# A nanobody against a peptidoglycan-binding domain, mutation by mutation

The target is a peptidoglycan-binding domain-containing protein from Alphaproteobacteria, or possibly one domain of it. The site is mostly helical, with acidic side chains and arginines set among alanines, glycines and leucines. The binder is a 121-residue nanobody, numbered sequentially along its chain. Nothing here is measured experimentally: structures and outcomes alike are computed.

Target: MDAVAGGRLGPGESGRLVEDLQADLAAFGYGLRVHGRYDDETRAVVGAFQRHWRQARVDGIADLETRGRLARLLRERV

Starting nanobody: QVQLVESGGGLVQAGGSLRLSCTASGYSFTINRMAWYRQAPGKERELVAAIRDYRAPYYADSVKGRFTISRDNTKNTVSLQMDSLKPEDTAVYYCNAEVLGEDLDSLTEFWGQGTQVTVSS

A model of the two together, with the target as the first chain:
């Protein structure tokens, strides 16, 4: 596993994976811009998601568990 | 454990075409996202194209209009059709998958071994 396999997204990062995270959060019902930059707004929304759905650690960092929980919850709404 | 098996790399002249393929196999998994990355000598690995449910495919600006990513009906195989190839496309191409396992609500990433694409002038 290399750094790409680490899979967490956090402040200062940008790109399509961040854009996809933002799009997923927006689809789940959060208000935020979908622009591919992990800004303070994105961190706050990730924190809000974690407080409700992954309370073990609320740090605003989209780790693999946070991203997986969001992906699973979105799939279950179908 | 998910395994990614890549095929389709090789040597081709500029202007030519190649089709890369990557199949994910394993037990009890759901693919969240599949992608192709590439890494040229001395450069960082870069995302080339990605495909996932509910969003249009992504393409890096340098390949738009020349490359097409697609998934088969089972969604476990992704292909990258590469047309109008340029020497600048020379790189090792890696398949990447983000996967949801049945055991945990957690994503896991898997990588293929890489396949060399060489575009000669």
């Amino acid at each position: 596993m290399d750094a790409v396999a680490g899979g967490r997204l956090g402040p200062g990062e940008s790109g399509r994976l961040v854009e996809d995270l933002q799009a997923d959060l927006a689809a789940f019902g959060y208000g935020l811009r979908v622009h591919g930059r992990y800004d303070d707004e994105t961190r706050a929304v990730v924190g809000a998601f974690q407080r409700h759905w992954r309370q073990a650690r609320v740090d605003g960092i989209a780790d693999l568990e946070t991203r997986g929980r969001l992906a699973r919850l979105l799939r279950e709404r179908v | 454990q998910v395994q990614l098996v890549e095929s389709g790399g090789g040597l081709v002249q500029a202007g030519g075409s190649l089709r890369l393929s990557c199949t994910a196999s394993g037990y009890s998994f759901t693919i969240n996202r599949m992608a192709w990355y590439r890494q040229a000598p001395g450069k960082e690995r870069e995302l080339v194209a990605a495909i996932r449910d509910y969003r249009a495919p992504y393409y890096a600006d340098s390949v738009k209009g020349r490359f097409t990513i697609s998934r088969d009906n089972t969604k476990n195989t992704v292909s990258l059709q590469m047309d109008s190839l340029k020497p600048e496309d020379t790189a090792v191409y890696y398949c990447n998958a983000e996967v949801l396992g049945e055991d945990l609500d957690s994503l896991t990433e898997f990588w293929g071994q890489g396949t060399q694409v060489t575009v000669s002038s």

Each step mutates the best design so far, the parent, and is compared with it.

## 1. Leu107 to Tyr

The binder's Leu107, in CDR3, lies against target Arg67 and Gly68 and makes a backbone-to-backbone hydrogen bond with target Leu64. With tyrosine here, the target is predicted to find the binder a far looser partner. The variant cannot be placed reliably. Gly68 has no side chain, letting the binder come close to the helix, and a rigid ring may not fit there.

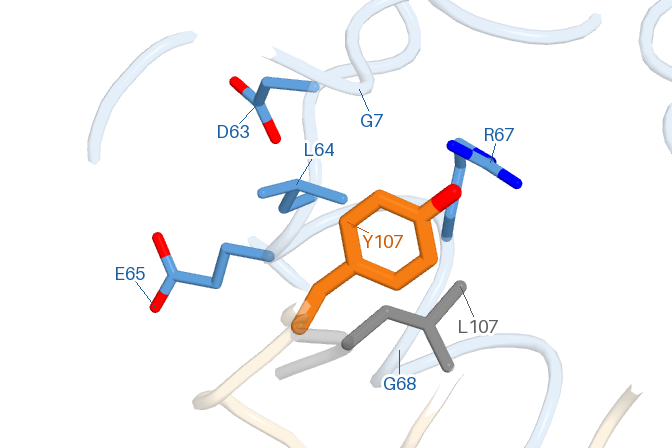
Leu107 to Tyr near target Leu64, Arg67 and Gly68, with the old side chain gray, the new one orange and target residues blue. Each close-up shows one of several predicted models, with close polar atoms joined by dashes; the text counts only contacts that most of the models share.

## 2. Pro57 to Phe

Pro57, in CDR2, makes no lasting contact with the target. Computed binding is weaker with phenylalanine, and the binding mode becomes uncertain. Contacts do not explain this, though proline's restricted backbone may help shape the loop.

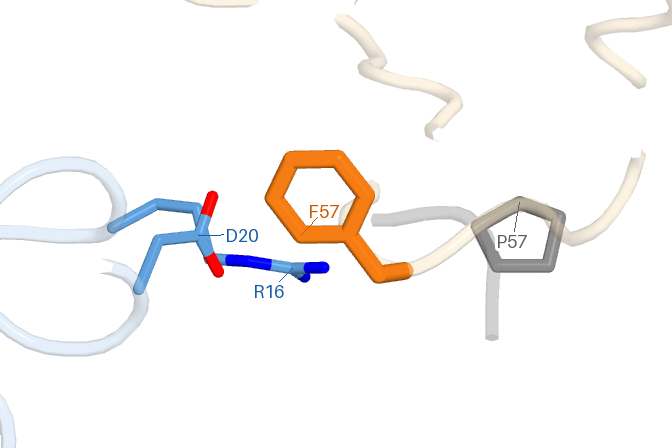
Pro57 to Phe, with target Arg16 and Asp20.

## 3. Arg55 to Asp, Leu100 to Gly, Leu104 to Tyr and Asp105 to Leu

In CDR2, Arg55 forms salt bridges with target Glu19 and Asp20, touches Ala23 and sits near the like-charged Arg16. In CDR3, Leu100 covers target Gly68 and Ala71, Leu104 has no stable contact, and Asp105 pairs with target Arg69 and Arg72.

The mutations render the binder far less potent in predicted binding, with no dependable pose. Blame cannot be apportioned, but the set removes salt bridges and a nonpolar contact while putting an acid beside the target's acids.

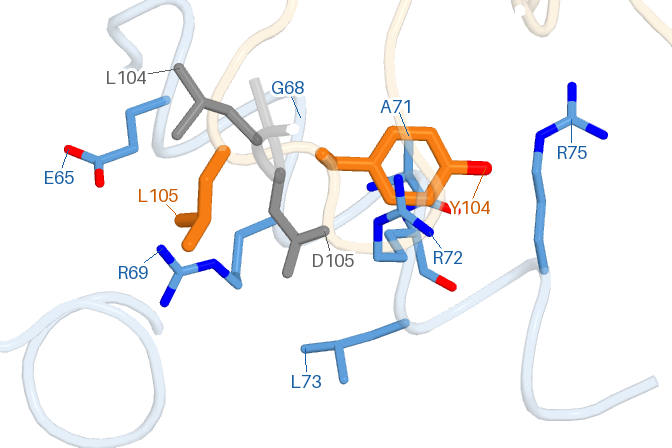
Asp105 to Leu and Leu104 to Tyr, with target Glu65, Gly68, Arg69 and Arg72.

## 4. Leu104 to Gly

The parent is still the starting design, whose Leu104 does not consistently reach the target. As a result of the glycine, predicted affinity is gained, and this becomes the parent.

Gly104 only grazes target Arg72, and the binder's Asp105 stops lying against that arginine, so added contact hardly explains the gain. Glycine may let CDR3 turn more comfortably while removing an idle hydrophobic side chain.

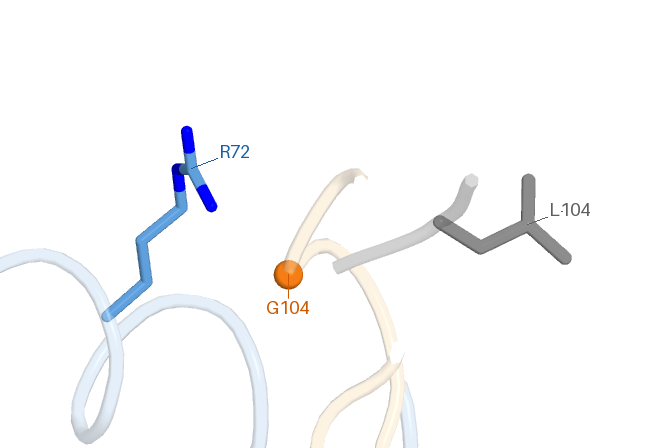
Leu104 to Gly, with target Arg72.

## 5. Leu107 to Trp

Leu107 still rests on target Arg67 and Gly68, its backbone bonded to Leu64. The binder bearing tryptophan is expected to stick far worse than the parent. No trustworthy pose emerges, and as with tyrosine, the ring probably suits this close approach poorly.

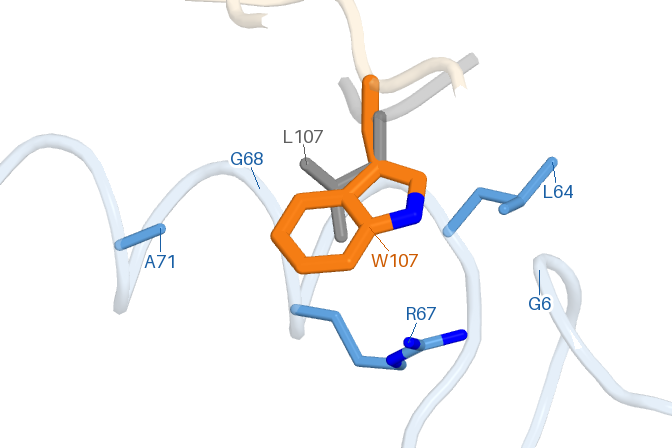
Leu107 to Trp, with target Leu64, Arg67, Gly68 and Ala71.

## 6. Leu107 to Ile

The same leucine, over target Arg67 and Gly68, is exchanged for its isomer. This destabilizes the modelled complex, though less than the aromatics do.

Ile107 keeps the backbone bond and both contacts, and also leans on target Leu64, so no lost contact accounts for the drop. Shape seems to matter as well as size, perhaps because isoleucine branches nearer the backbone.

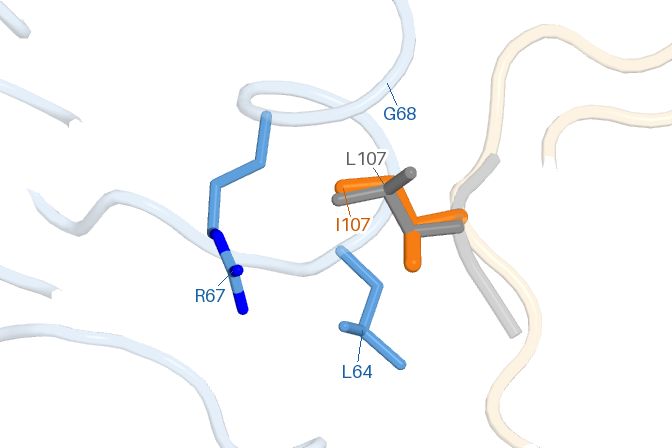
Leu107 to Ile, with target Leu64, Arg67 and Gly68.

## 7. Arg55 to Val

Arg55 reaches across target Ala23 and pairs with Glu19 and Asp20, close to Arg16. With valine, the target is predicted to find a much looser partner, one with no well-defined position. Any relief of repulsion from Arg16 is apparently outweighed by losing the salt bridges.

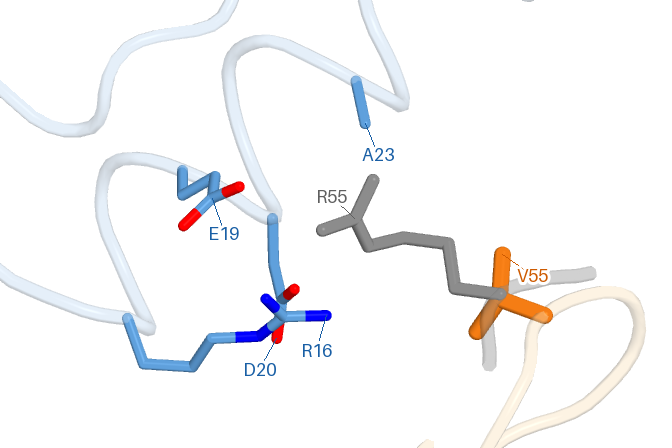
Arg55 to Val, with target Arg16, Glu19, Asp20 and Ala23.

## 8. Arg55 to Phe, Asp103 to Gly, Gly104 to Val and Leu107 to Phe

Arg55 engages target Glu19 and Asp20, Asp103 and Gly104 skim target Arg72, and Leu107 sits on target Arg67 and Gly68. Computed binding is far weaker, and the pose is unresolved. Removing the charge at 55 and putting a ring at 107 both echo earlier losses, but neither is isolated here.

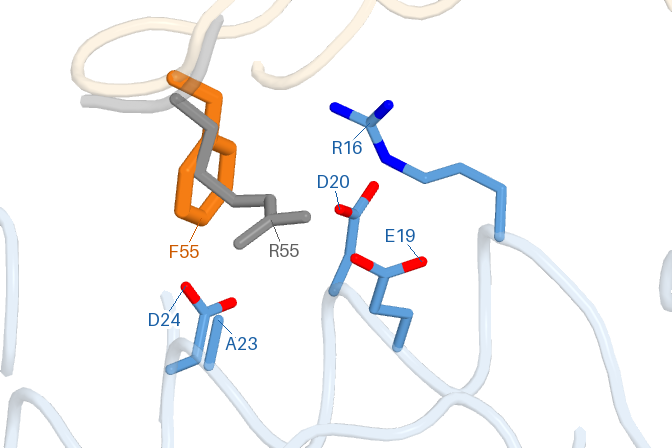
Arg55 to Phe, with target Arg16, Glu19, Asp20, Ala23 and Asp24.

## 9. Glu109 to Tyr

Glu109, late in CDR3, touches only target Ala5. Tyrosine renders the binder more potent in predicted binding and joins Gly104 in the parent.

Tyr109 spreads over target Ala5, Gly6 and Leu64 and hydrogen-bonds to Arg67. The ring probably suits this largely nonpolar patch better than a carboxylate does, while the residue still offers the arginine a polar partner.

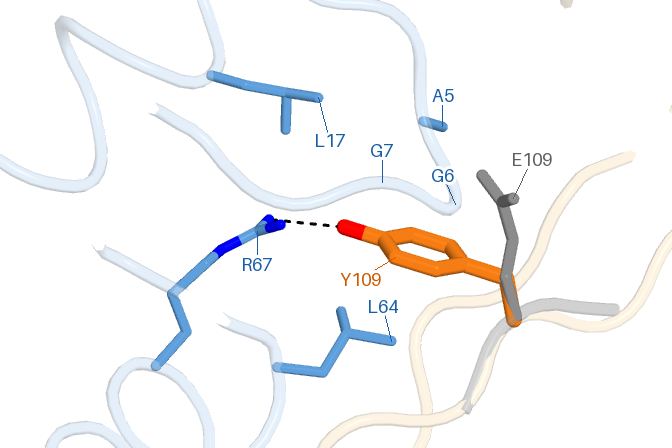
Glu109 to Tyr, with target Ala5, Gly6, Leu64 and Arg67.

## 10. Asp105 to Asn

In this parent, Asp105 forms a salt bridge with target Arg69. With asparagine, predicted affinity is neither appreciably gained nor lost, and the parent stays.

Asn105 lies against Arg69 and hydrogen-bonds to it, while the binder's Gly101 loses its backbone bond to target Arg72. A neutral polar group seems to serve about as well as the charge.

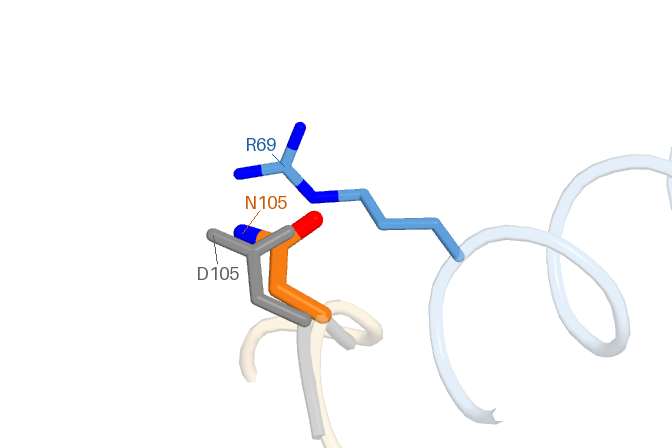
Asp105 to Asn, with target Arg69.

## 11. Ser28 to Thr

Ser28, in CDR1, has no persistent target contact. The binder bearing threonine is expected to stick about as well as the parent, and the mutation is not kept. Thr28 also stays off the target, so its extra methyl presumably has little to act on.

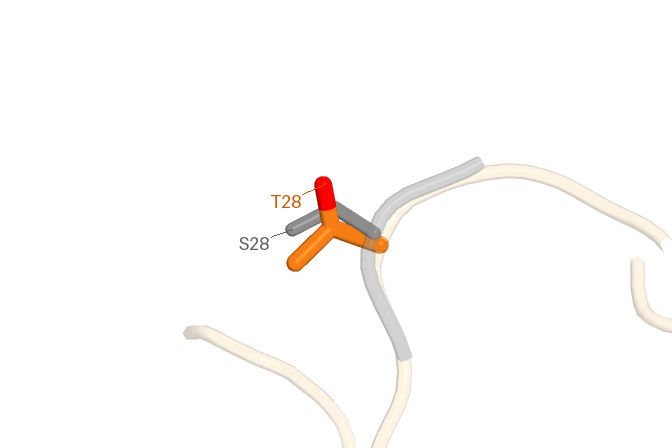
Ser28 to Thr, with no target residue near enough to be drawn.

## 12. Ala56 to Tyr, Asp105 to Asn, Ser106 to His and Thr108 to Glu

In CDR2, Ala56 hydrogen-bonds through its backbone to target Arg16. In CDR3, Asp105 pairs with target Arg69, Ser106 brushes target Leu64, Glu65 and Gly68, and Thr108 makes no regular contact. Together the mutations stabilize the modelled complex, and all four pass into the parent.

Tyr56 keeps the backbone bond, His106 brushes the same residues as serine, and Glu108 stays clear. Asn105 only skims target Glu65, Gly68, Arg69 and Arg72, and Gly101 again loses its bond to Arg72. These contacts do not explain the gain. Asn105 alone was neutral, so the other mutations probably contribute, but none can be singled out.

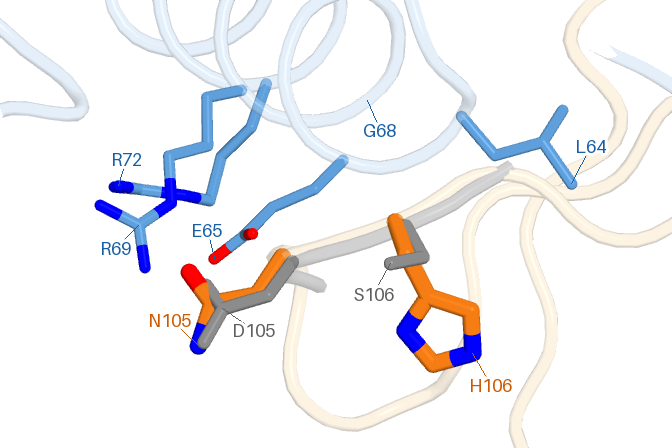
Asp105 to Asn and Ser106 to His, with target Leu64, Glu65, Gly68, Arg69 and Arg72.

## 13. Arg52 to Leu, Asp53 to Glu, Gly104 to Lys and Leu107 to Phe

In CDR2, Arg52 bridges to target Asp20 and Asp24, and Asp53 to target Arg75. Gly104 lightly meets target Gly68, Arg69 and Arg72, while Leu107 holds its usual place. The target is predicted to find this variant a far looser partner, and its placement is unreliable. The missing Arg52 charge, a lysine beside target arginines and a ring at 107 could each contribute.

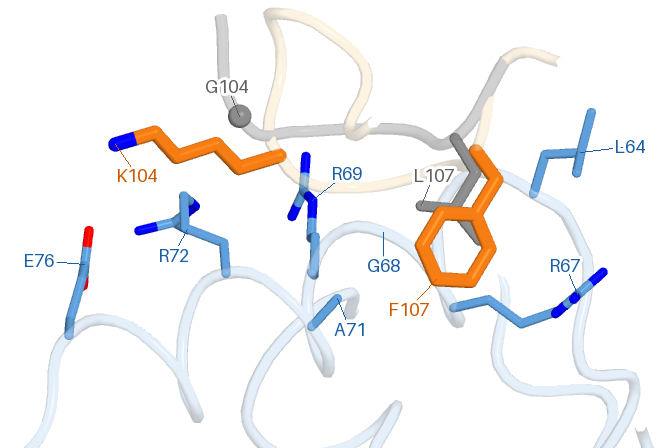
Leu107 to Phe and Gly104 to Lys, with target Leu64, Arg67, Gly68, Arg69 and Arg72.

## 14. Leu107 to Ala

Leu107 covers target Arg67 and Gly68 beside its backbone bond to Leu64. Computed binding with alanine is far weaker, with no settled pose. Excess bulk is thus not the only hazard: a methyl probably leaves too much of this surface uncovered.

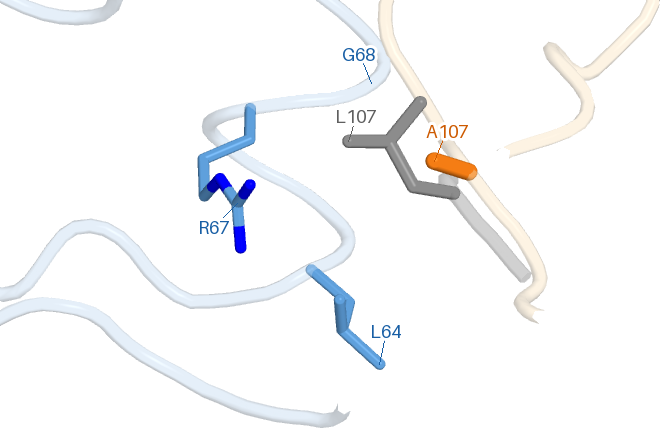
Leu107 to Ala, with target Leu64, Arg67 and Gly68.

## 15. Thr30 to Asp, Asn32 to Tyr, Tyr56 to Leu and Tyr58 to Asn

In CDR1, Thr30 rests on target Arg75, and Asn32 grazes target Ala71 and Arg75. In CDR2, Tyr56 bonds through its backbone to target Arg16, and Tyr58 lies against that arginine. The mutations render the binder far less potent in predicted binding.

Yet new contacts appear. Asp30 pairs with Arg75, Tyr32 touches Ala71 and bonds to target Asp24, and Asn58 bonds to target Asp20 and the Arg16 backbone. The binder's Arg52 and Tyr59 also gain hydrogen bonds. However, Leu56 loses contact, and Arg55 abandons target Glu19 and Asp20 for Asp24. CDR2 appears to have shifted, and the new bonds apparently do not repay the loss of the old arrangement.

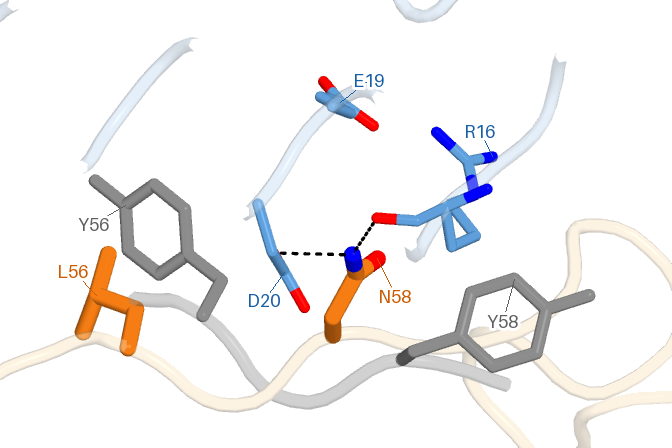
Tyr58 to Asn and Tyr56 to Leu, with target Arg16, Glu19 and Asp20.

## 16. Arg52 to Val

Arg52 lies against target Asp20 and forms salt bridges with it and Asp24. As a result of the valine, much predicted affinity is lost, and the pose is undetermined. This time the position is isolated, and the acids seem to need arginine's charge and reach.

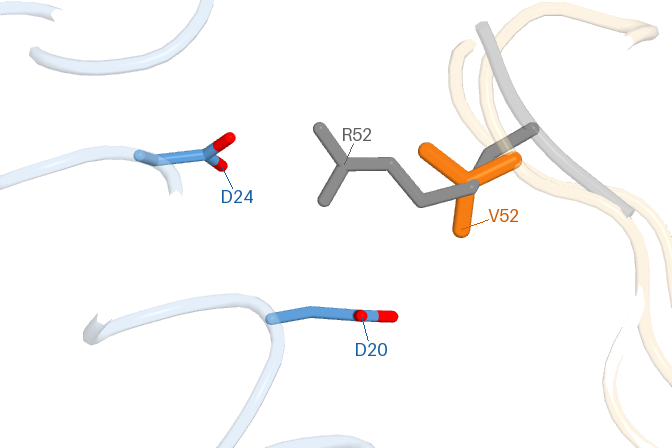
Arg52 to Val, with target Asp20 and Asp24.

## 17. Leu107 to Gly

Leu107 meets target Leu64 through its backbone and also contacts Arg67 and Gly68. The binder bearing glycine is expected to stick far worse than the parent, and it finds no convincing position. Glycine could still make the backbone bond in principle, so, as with alanine, the side chain's fit looks necessary.

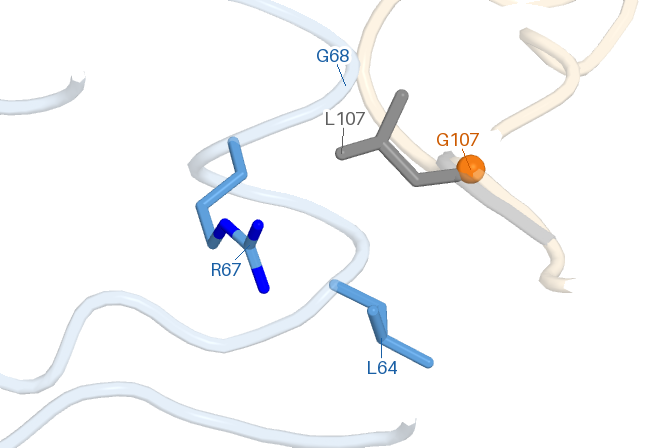
Leu107 to Gly, with target Leu64, Arg67 and Gly68.

## 18. Thr30 to Ala, Tyr56 to Arg, Pro57 to Ile and Leu107 to Lys

Thr30 touches target Arg75, Tyr56 bonds to target Arg16, Pro57 just reaches that arginine, and Leu107 lies on target Arg67 and Gly68. The set strongly destabilizes the modelled complex, leaving no credible pose. Placing positive charges near Arg16 and Arg67 may be costly, as may losing the proline and leucine, but the effects cannot be separated.

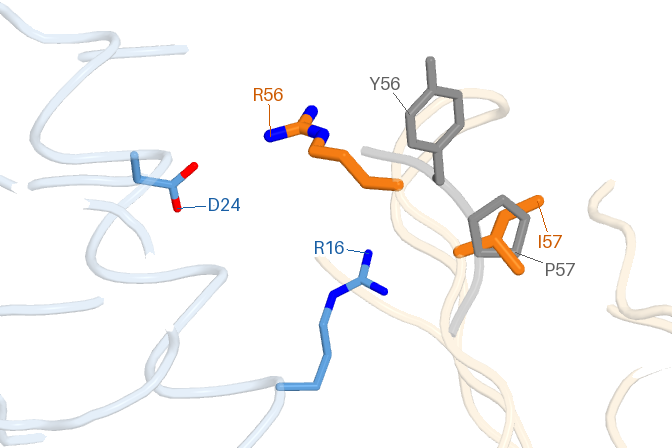
Tyr56 to Arg and Pro57 to Ile, with target Arg16 and Asp24.

## 19. Arg33 to His

Arg33, in CDR1, lies against target Leu17 and forms no salt bridge with the target. With histidine, the target is predicted to find a far looser partner. His33 makes only glancing contact with target Leu17 and Asp20, suggesting that arginine's length is needed to reach the leucine.

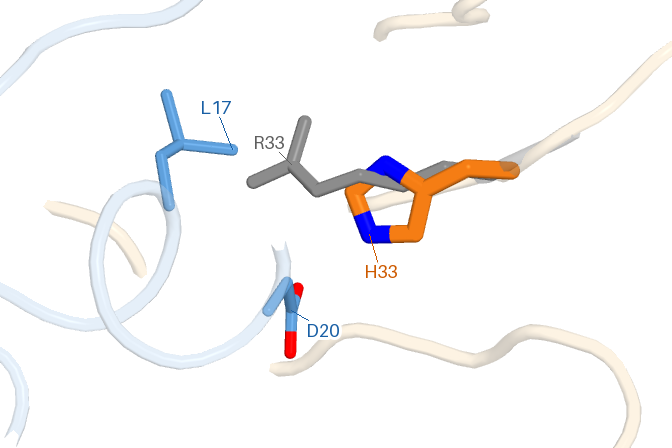
Arg33 to His, with target Leu17 and Asp20.

## The resulting design

The best design comes from step 12 and carries Ala56 to Tyr, Leu104 to Gly, Asp105 to Asn, Ser106 to His, Thr108 to Glu and Glu109 to Tyr. It is predicted to bind far better than the start, with a confidently modelled interface.

Final nanobody: QVQLVESGGGLVQAGGSLRLSCTASGYSFTINRMAWYRQAPGKERELVAAIRDYRYPYYADSVKGRFTISRDNTKNTVSLQMDSLKPEDTAVYYCNAEVLGEDGNHLEYFWGQGTQVTVSS

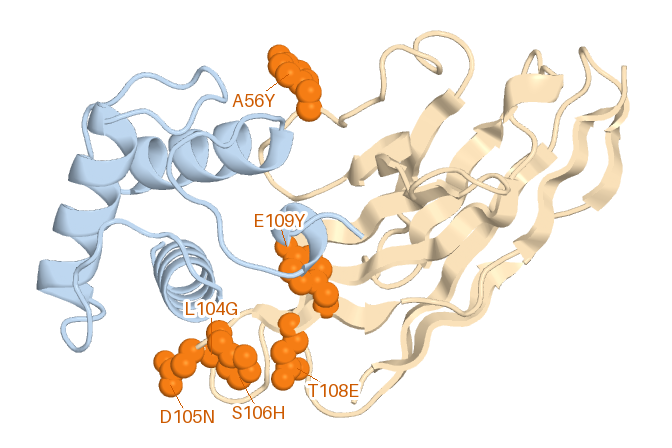
The final complex, with the target pale blue, the binder pale orange and side chains that differ from the start as orange spheres.

## What this target wants

The predictions favor long, positive side chains at binder positions 52 and 55, facing target Glu19, Asp20 and Asp24, and an arginine at 33 to reach target Leu17. Pro57 appears worth keeping. At 107 they favor leucine over target Arg67 and Gly68, with its backbone bonded to Leu64. At 109 they favor tyrosine, covering target Ala5, Gly6 and Leu64 and bonding to Arg67.

The final model also pairs the binder's Asp53 with target Arg75 and Glu98 with Arg67, and sets Leu100 against Gly68 and Arg72, although none of these was tested alone. Glycine is preferred to leucine at 104, and 105 accepts either aspartate or asparagine.

The predictions argue against aromatic, tiny or beta-branched residues at 107, and against short nonpolar replacements for the CDR2 arginines. They also counsel against chasing new hydrogen bonds at the cost of the established salt bridges.